Client: Which surface of the target does this nanobody cover? The target is an HPr family phosphocarrier protein from a Lachnospiraceae bacterium.

Target sequence: MLKKTVTIGMANGLDANEIAVLVQKSCKYSASVHLQIGTKKVNAKSIMGMLNICEAKGTEITLICDGSDEEKALNDIAAYIESGK

Starting nanobody: EVQLVESGGGLVQPGGSLRLSCAASGVTSSNYIMGWFRQAPGKGREFVATHLILNGRGRTNYADSVKGRFTISRDNAGNSVYLQMNSLRAEDTAVYYCLFMDLDPDTGAVLNTYWGQGTQVTVSS

Here is the predicted structure of the unmutated complex.
């Protein structure tokens, strides 16, 4: 299991378009992927769960990856959140 | 091409009610999310409510700030979604946007995302 605190760097924050891409990226990996903000923790592979998280640029979130490809998942998803790439 | 037109916004006193409508045209999918987001001046867009239809099954979800006051619904034809807003408060003042997301029926993945142009809701005493 790997955890990393990331700061949202995307211009529009985590809005619906960015959430859709994040869910697609998360679904590529066999590792579980979760995002946590305060006490709220959501499955990053669930579009309905993720739509609850509309956070602005500059917000800190905790990325949690657990599984066989957890390092690849963490690196790819963290990079996306920080830059939108 | 999916197009979304919101209506039903306006000025209302605290404690009042409004019903927002979102008419969708060009919809060819039976697997989708429709819903409502809102944006107050100087703030980011905020989740309000969603209605999921996937493989004939439906689910709804609400932001904690609106639970018990707002109800999302759709017509039986599935081309319109509604937001019944009761017990309105000043903090509900925002532009309300309709969201539509096409879903892949096999994987549940989002294929396309569409937004309406928004309808203004103003709650003032």
């Amino acid at each position: 299991m790997l955890k990393k605190t990331v700061t949202i760097g995307m211009a529009n924050g985590l809005d619906a378009n960015e959430i859709a891409v994040l869910v697609q990226k998360s679904c590529k990996y066999s590792a579980s992927v979760h995002l946590q903000i305060g006490t709220k923790k959501v499955n990053a592979k669930s579009i309905m769960g993720m739509l609850n998280i509309c956070e602005a640029k500059g917000t800190e979130i905790t990325l949690i990856c657990d599984g066989s490809d957890e390092e690849k998942a963490l690196n790819d998803i963290a990079a996306y959140i920080e830059s939108g790439k | 091409e999916v197009q979304l037109v919101e209506s039903g916004g306006g000025l209302v006193q605290p404690g009042g009610s409004l019903r927002l409508s979102c008419a969708a045209s060009g919809v060819t999918s039976s697997n989708y999310i429709m819903g409502w987001f809102r944006q107050a001046p100087g703030k980011g867009r905020e989740f309000v409510a969603t209605h999921l239809i996937l493989n004939g099954r439906g689910r709804t979800n609400y932001a904690d700030s609106v639970k018990g006051r707002f109800t999302i619904s759709r017509d039986n034809a599935g081309n319109s979604v509604y937001l019944q807003m009761n017990s309105l408060r000043a903090e509900d003042t925002a532009v309300y946007y309709c969201l539509f997301m096409d879903l892949d029926p096999d994987t549940g993945a989002v294929l396309n995302t569409y937004w309406g142009q928004g309808t203004q809701v103003t709650v003032s005493s």

Consultant: A mostly helical face, with a hydrophobic patch at I47, M48 and L51 beside a helix carrying A16, N17, A20 and Q24. The binder's CDR loops and framework both cover it. Numbering runs sequentially along each chain, without an antibody scheme. All structures and binding effects here come from computation, not from experiments.

Client: Each variant builds on the template, the best design so far. What does the binder swap T113Q do?

Consultant: It is predicted to diminish binding sharply. In CDR3, T113 rests against the target's N17. Glutamine is longer and more flexible, but the variant has no reliable pose to explain the loss.

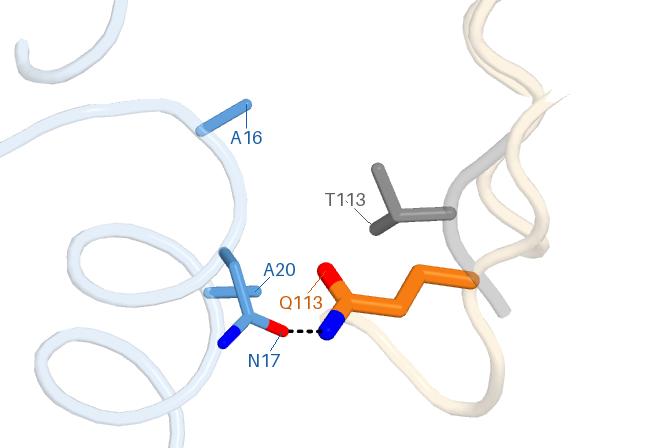
T113Q near target A16, N17 and A20, with the old side chain gray, the new one orange and target residues blue. The close-ups each come from a single predicted structure, whose polar contacts are dashed; the description keeps to bonds found in a majority of the models.

Client: And A109L with T113W?

Consultant: The pair ranks better and becomes the template. A109 in CDR3 has no lasting contact, whereas leucine reaches the target's C27. W113 hydrogen-bonds to N17 and lies across target A20 and V21, a nonpolar surface suited to a broad ring. Binder W115 also gains a hydrogen bond to N17, while some neighboring contacts drop away. Either swap could drive the gain.

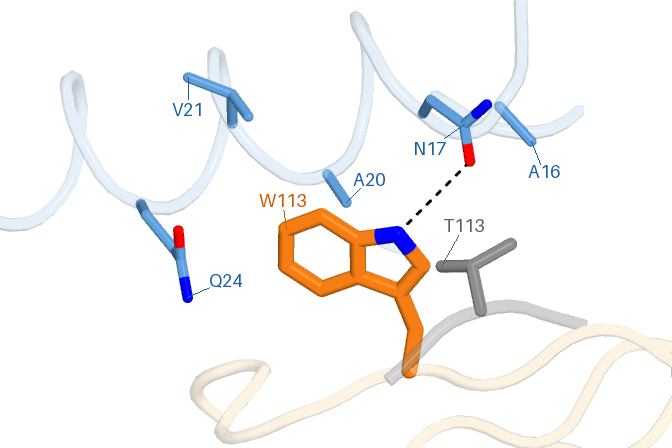
T113W with target A16, N17, A20, V21 and Q24.

Client: What about L99F, also in CDR3?

Consultant: That is computed to be strongly unfavorable. L99 only grazes the target's A16 and L51. Phenylalanine may be too bulky there, though no dependable pose emerges to confirm it.

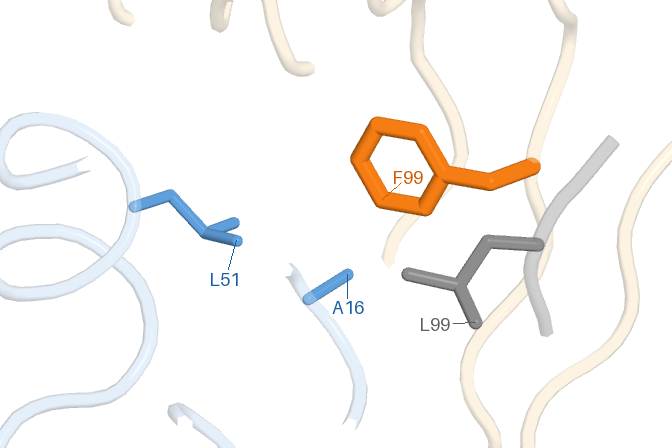
L99F beside target A16 and L51.

Client: How does L52V fare in CDR2?

Consultant: It ranks worse. Leucine and valine both touch the target's M48, so the contacts leave the drop unexplained. The shorter side chain may cover the methionine less well.

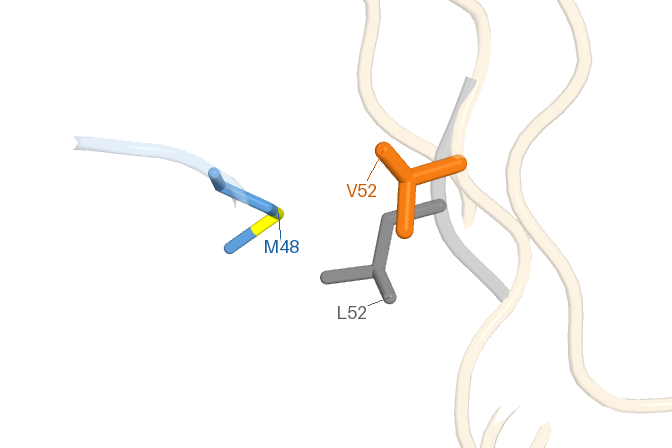
L52V beside target M48.

Client: Suppose I33Y and R59W go in together.

Consultant: They are expected to hurt badly. I33 in CDR1 sits against the target's I47, M48 and L51, and R59 in CDR2 brushes M48. Large rings could crowd that patch, but the pose is too uncertain to blame either.

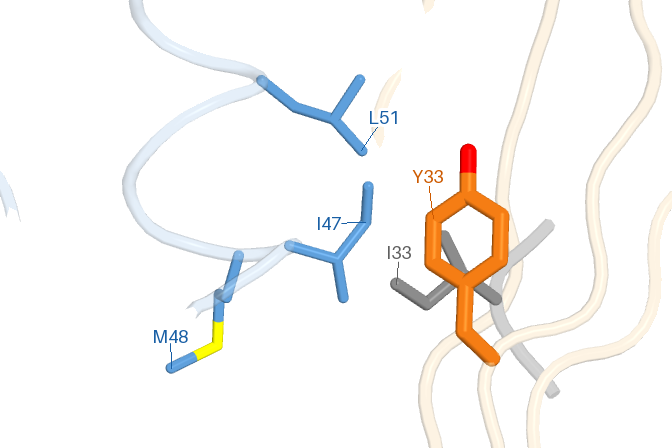
I33Y near target I47, M48 and L51.

Client: And L52I with L99A?

Consultant: This variant ranks far worse. Isoleucine changes the branching beside the target's M48, while alanine shortens a side chain that skims A16 and L51. With no trustworthy pose, the cause stays open.

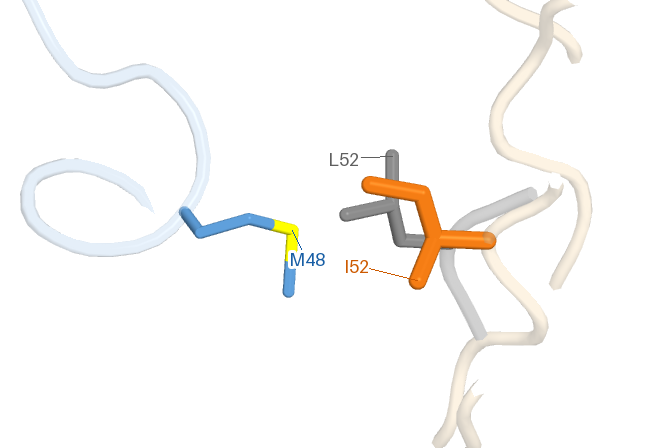
L52I next to target M48.

Client: What happens with L52E and R57G in CDR2?

Consultant: Together they are predicted to boost binding, and both join the template. E52 touches the target's M48 as leucine does, plausibly through its carbon stem. Neither residue at 57 holds a consistent contact, and binder R45 loses its packing against target D15. The contacts don't explain the gain; lower positive charge or a more pliable loop might.

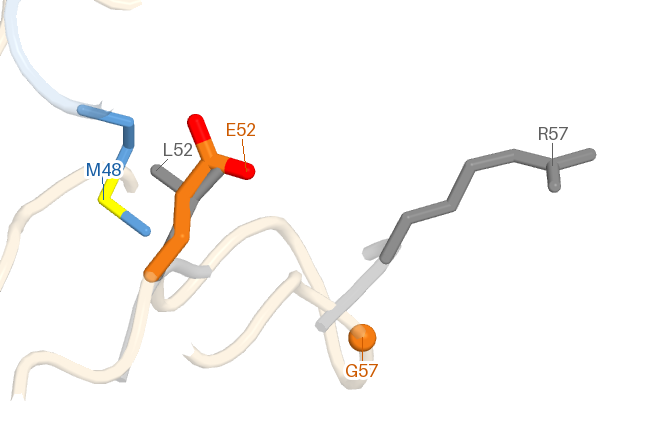
L52E and R57G with target M48.

Client: How about E52D with W113L?

Consultant: The combination is computed to be unfavorable. D52 keeps the charge and the contact with target M48. L113 touches the target's A16 and N17 but gives up A20, V21 and the hydrogen bond to N17. Binder V110 also loses its backbone hydrogen bond to target Q24. Those losses may outweigh new contacts nearby, though the shorter acid could contribute.

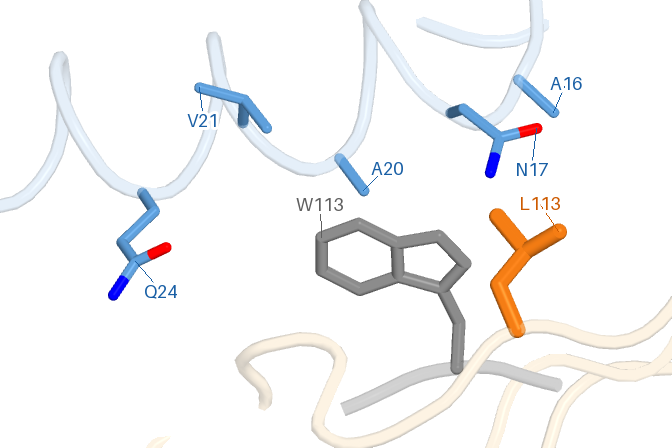
W113L with target A16, N17, A20, V21 and Q24.

Client: And I33M with W113V?

Consultant: These are predicted to diminish binding greatly. M33 keeps the target's M48 but loses I47, and binder T50 slips off M48. V113 meets target A16 and N17, with no hydrogen bond and no reach to A20 or V21. Both regions change, so either swap may be responsible.

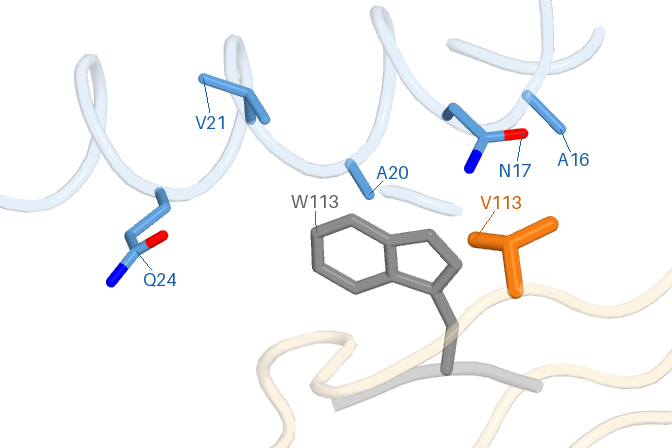
W113V among target A16, N17, A20, V21 and Q24.

Client: What does L111G do in CDR3?

Consultant: It is expected to help, and it enters the template. L111 makes only glancing contact with the target's Q24. G111 hydrogen-bonds to Q24 through its backbone, and neighboring V110 now nestles against that glutamine too. Glycine's small size and backbone freedom probably let the loop settle closer.

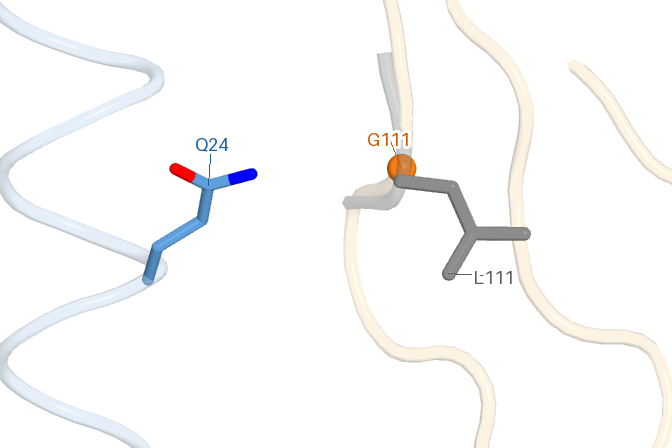
L111G beside target Q24.

Client: Then R59Q with W113M?

Consultant: That ranks far worse. R59 now leans on the target's M48, which the shorter glutamine hardly reaches. M113 touches target A16 and N17 but lacks tryptophan's hydrogen bond and its cover of A20 and V21. The binder also loses F37 and L99 contacts with L51, and the V110 hydrogen bond to Q24. Neither swap is tested alone.

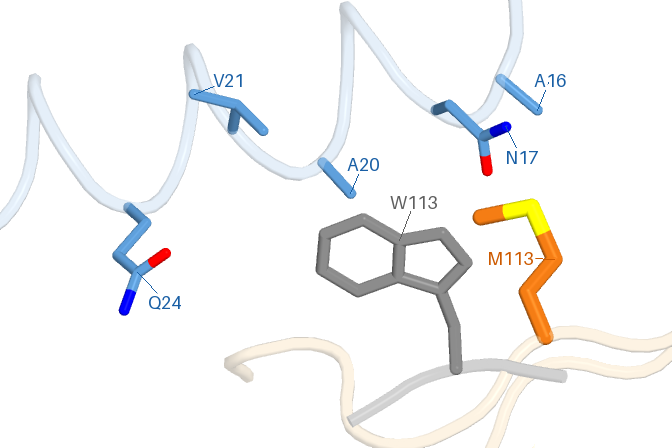
W113M with target A16, N17, A20, V21 and Q24.

Client: What if W113V comes with I33L?

Consultant: The pair is computed to be highly unfavorable. L33 keeps target M48 and trades I47 for L51. V113 retains only a touch on N17, and binder G111 loses its hydrogen bond to Q24. A small side chain at 113 may leave the loop poorly supported, although I33L could also matter.

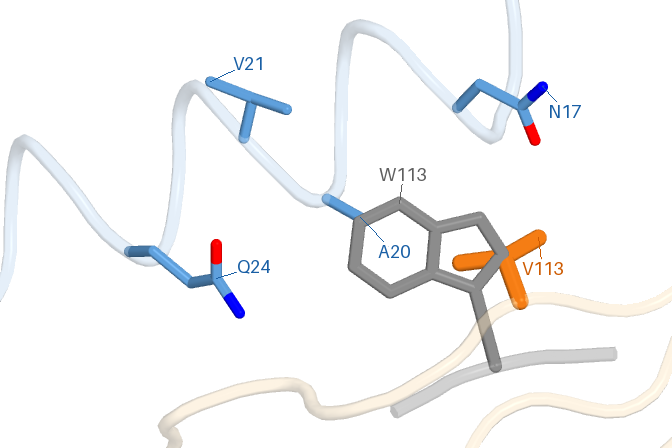
W113V near target N17, A20, V21 and Q24.

Client: And I33V alone?

Consultant: It ranks about level with the template, which keeps I33. Valine stays against the target's M48 and lets go of I47, so that contact appears dispensable here. Like isoleucine, valine branches at its first side-chain carbon, which may preserve the fit.

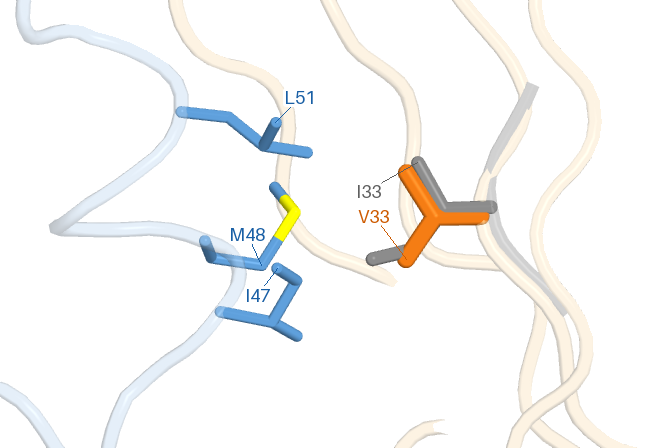
I33V with target I47, M48 and L51.

Client: How does T50F do in CDR2?

Consultant: It is expected to hurt considerably. T50 touches the target's M48; phenylalanine keeps that and adds L51, while binder L99 loses L51. The ring may displace existing packing, so an added contact need not improve the fit.

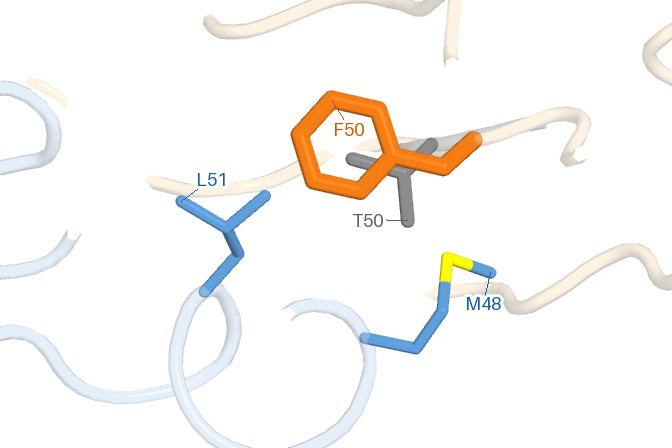
T50F beside target M48 and L51.

Client: What about L109G with W113R?

Consultant: Predicted binding diminishes steeply. G109 has no side chain to reach the target's C27. R113 touches A20 but abandons N17 and V21, and the binder's G111 and L99 lose their holds on Q24 and L51. Stripping hydrophobic cover from both positions is a plausible cause.

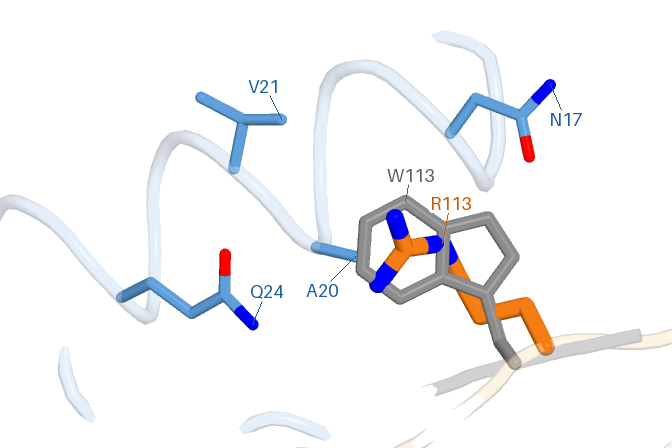
W113R with target N17, A20, V21 and Q24.

Client: And I33M by itself?

Consultant: It ranks far worse, even with W113 retained. M33 touches the target's M48 and L51 instead of I47 and M48. Binder R59, L99 and W113 lose packing against M48, L51 and N17, respectively. Since valine gives up I47 without penalty, the likelier trouble is a longer side chain disturbing its neighbors.

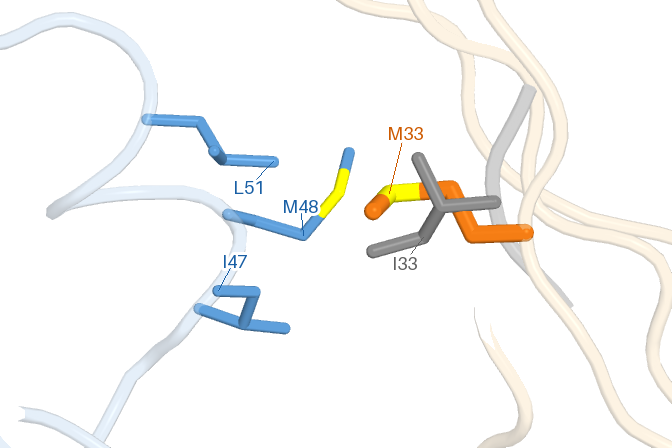
I33M near target I47, M48 and L51.

Client: What does V110Y do?

Consultant: It is computed to be very unfavorable. V110 in CDR3 fits against the target's Q24 and I47, with a backbone hydrogen bond to Q24. Tyrosine may be too large for that space, but the variant yields no credible pose.

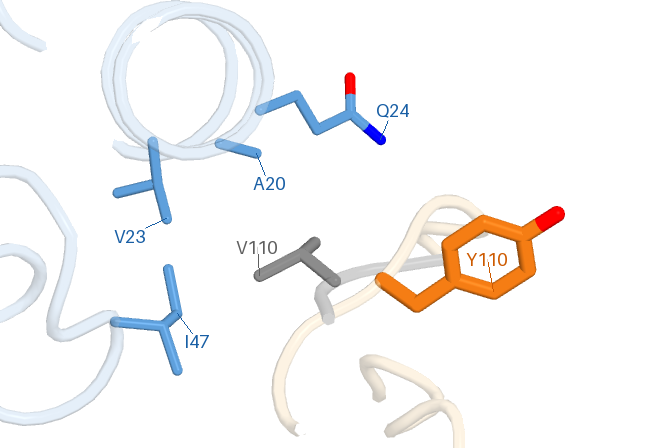
V110Y, laid onto the earlier design's pose, with target A20, V23, Q24 and I47.

Client: And T50P with L99I?

Consultant: They are predicted to diminish binding markedly. P50 still touches the target's M48, but I99 leaves L51 and merely skims A16. Framework N61 loses its hydrogen bond to the M48 backbone. Proline may distort the binder's strand, or isoleucine may fit poorly; the variant cannot separate them.

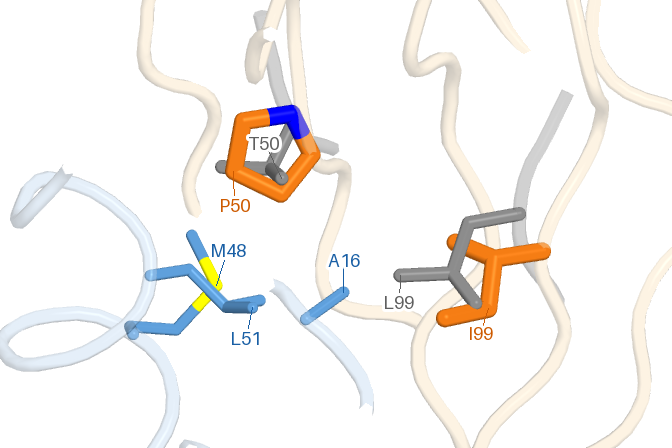
T50P and L99I with target A16, M48 and L51.

Client: Which design comes out best overall?

Consultant: The template carrying L52E, R57G, A109L, L111G and T113W. It ranks far better than the start, and its interface is predicted with confidence.

Final nanobody: EVQLVESGGGLVQPGGSLRLSCAASGVTSSNYIMGWFRQAPGKGREFVATHEILNGGGRTNYADSVKGRFTISRDNAGNSVYLQMNSLRAEDTAVYYCLFMDLDPDTGLVGNWYWGQGTQVTVSS

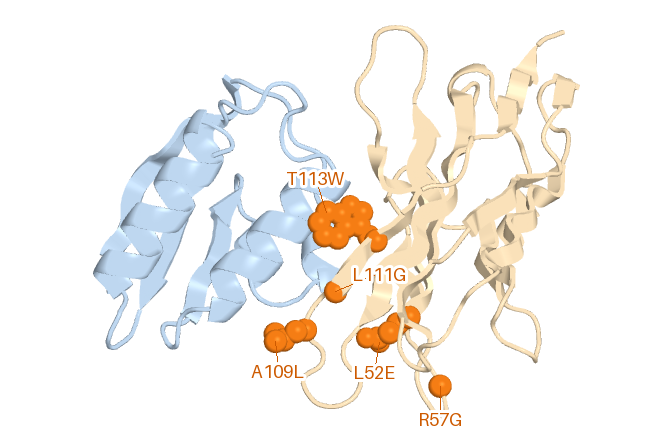
The final complex, target pale blue and binder pale orange, with side chains that differ from the start as orange spheres.

Client: So what does this target want from a binder?

Consultant: The predictions favor close, uncrowded cover of its I47, M48 and L51 patch. On the binder, that means compact, branched isoleucine or valine at 33, small threonine at 50, and leucine at 99, alongside F37, F47 and M101. E52 and R59 lie against M48, and N61 hydrogen-bonds to its backbone. Framework R45 forms a salt bridge with target D15.

Along the neighboring helix, they favor tryptophan at 113 to span target N17, A20 and V21, with W115 also bonding to N17. Leucine at 109 reaches C27, while valine at 110 and glycine at 111 offer their backbone to Q24. Only G111 earns its place as a lone swap; the other gains come in pairs.

They disfavor aromatic rings at 50, 99 and 110, methionine at 33, and valine at 52. Every variant that replaces W113 also ranks worse, though each carries a second swap.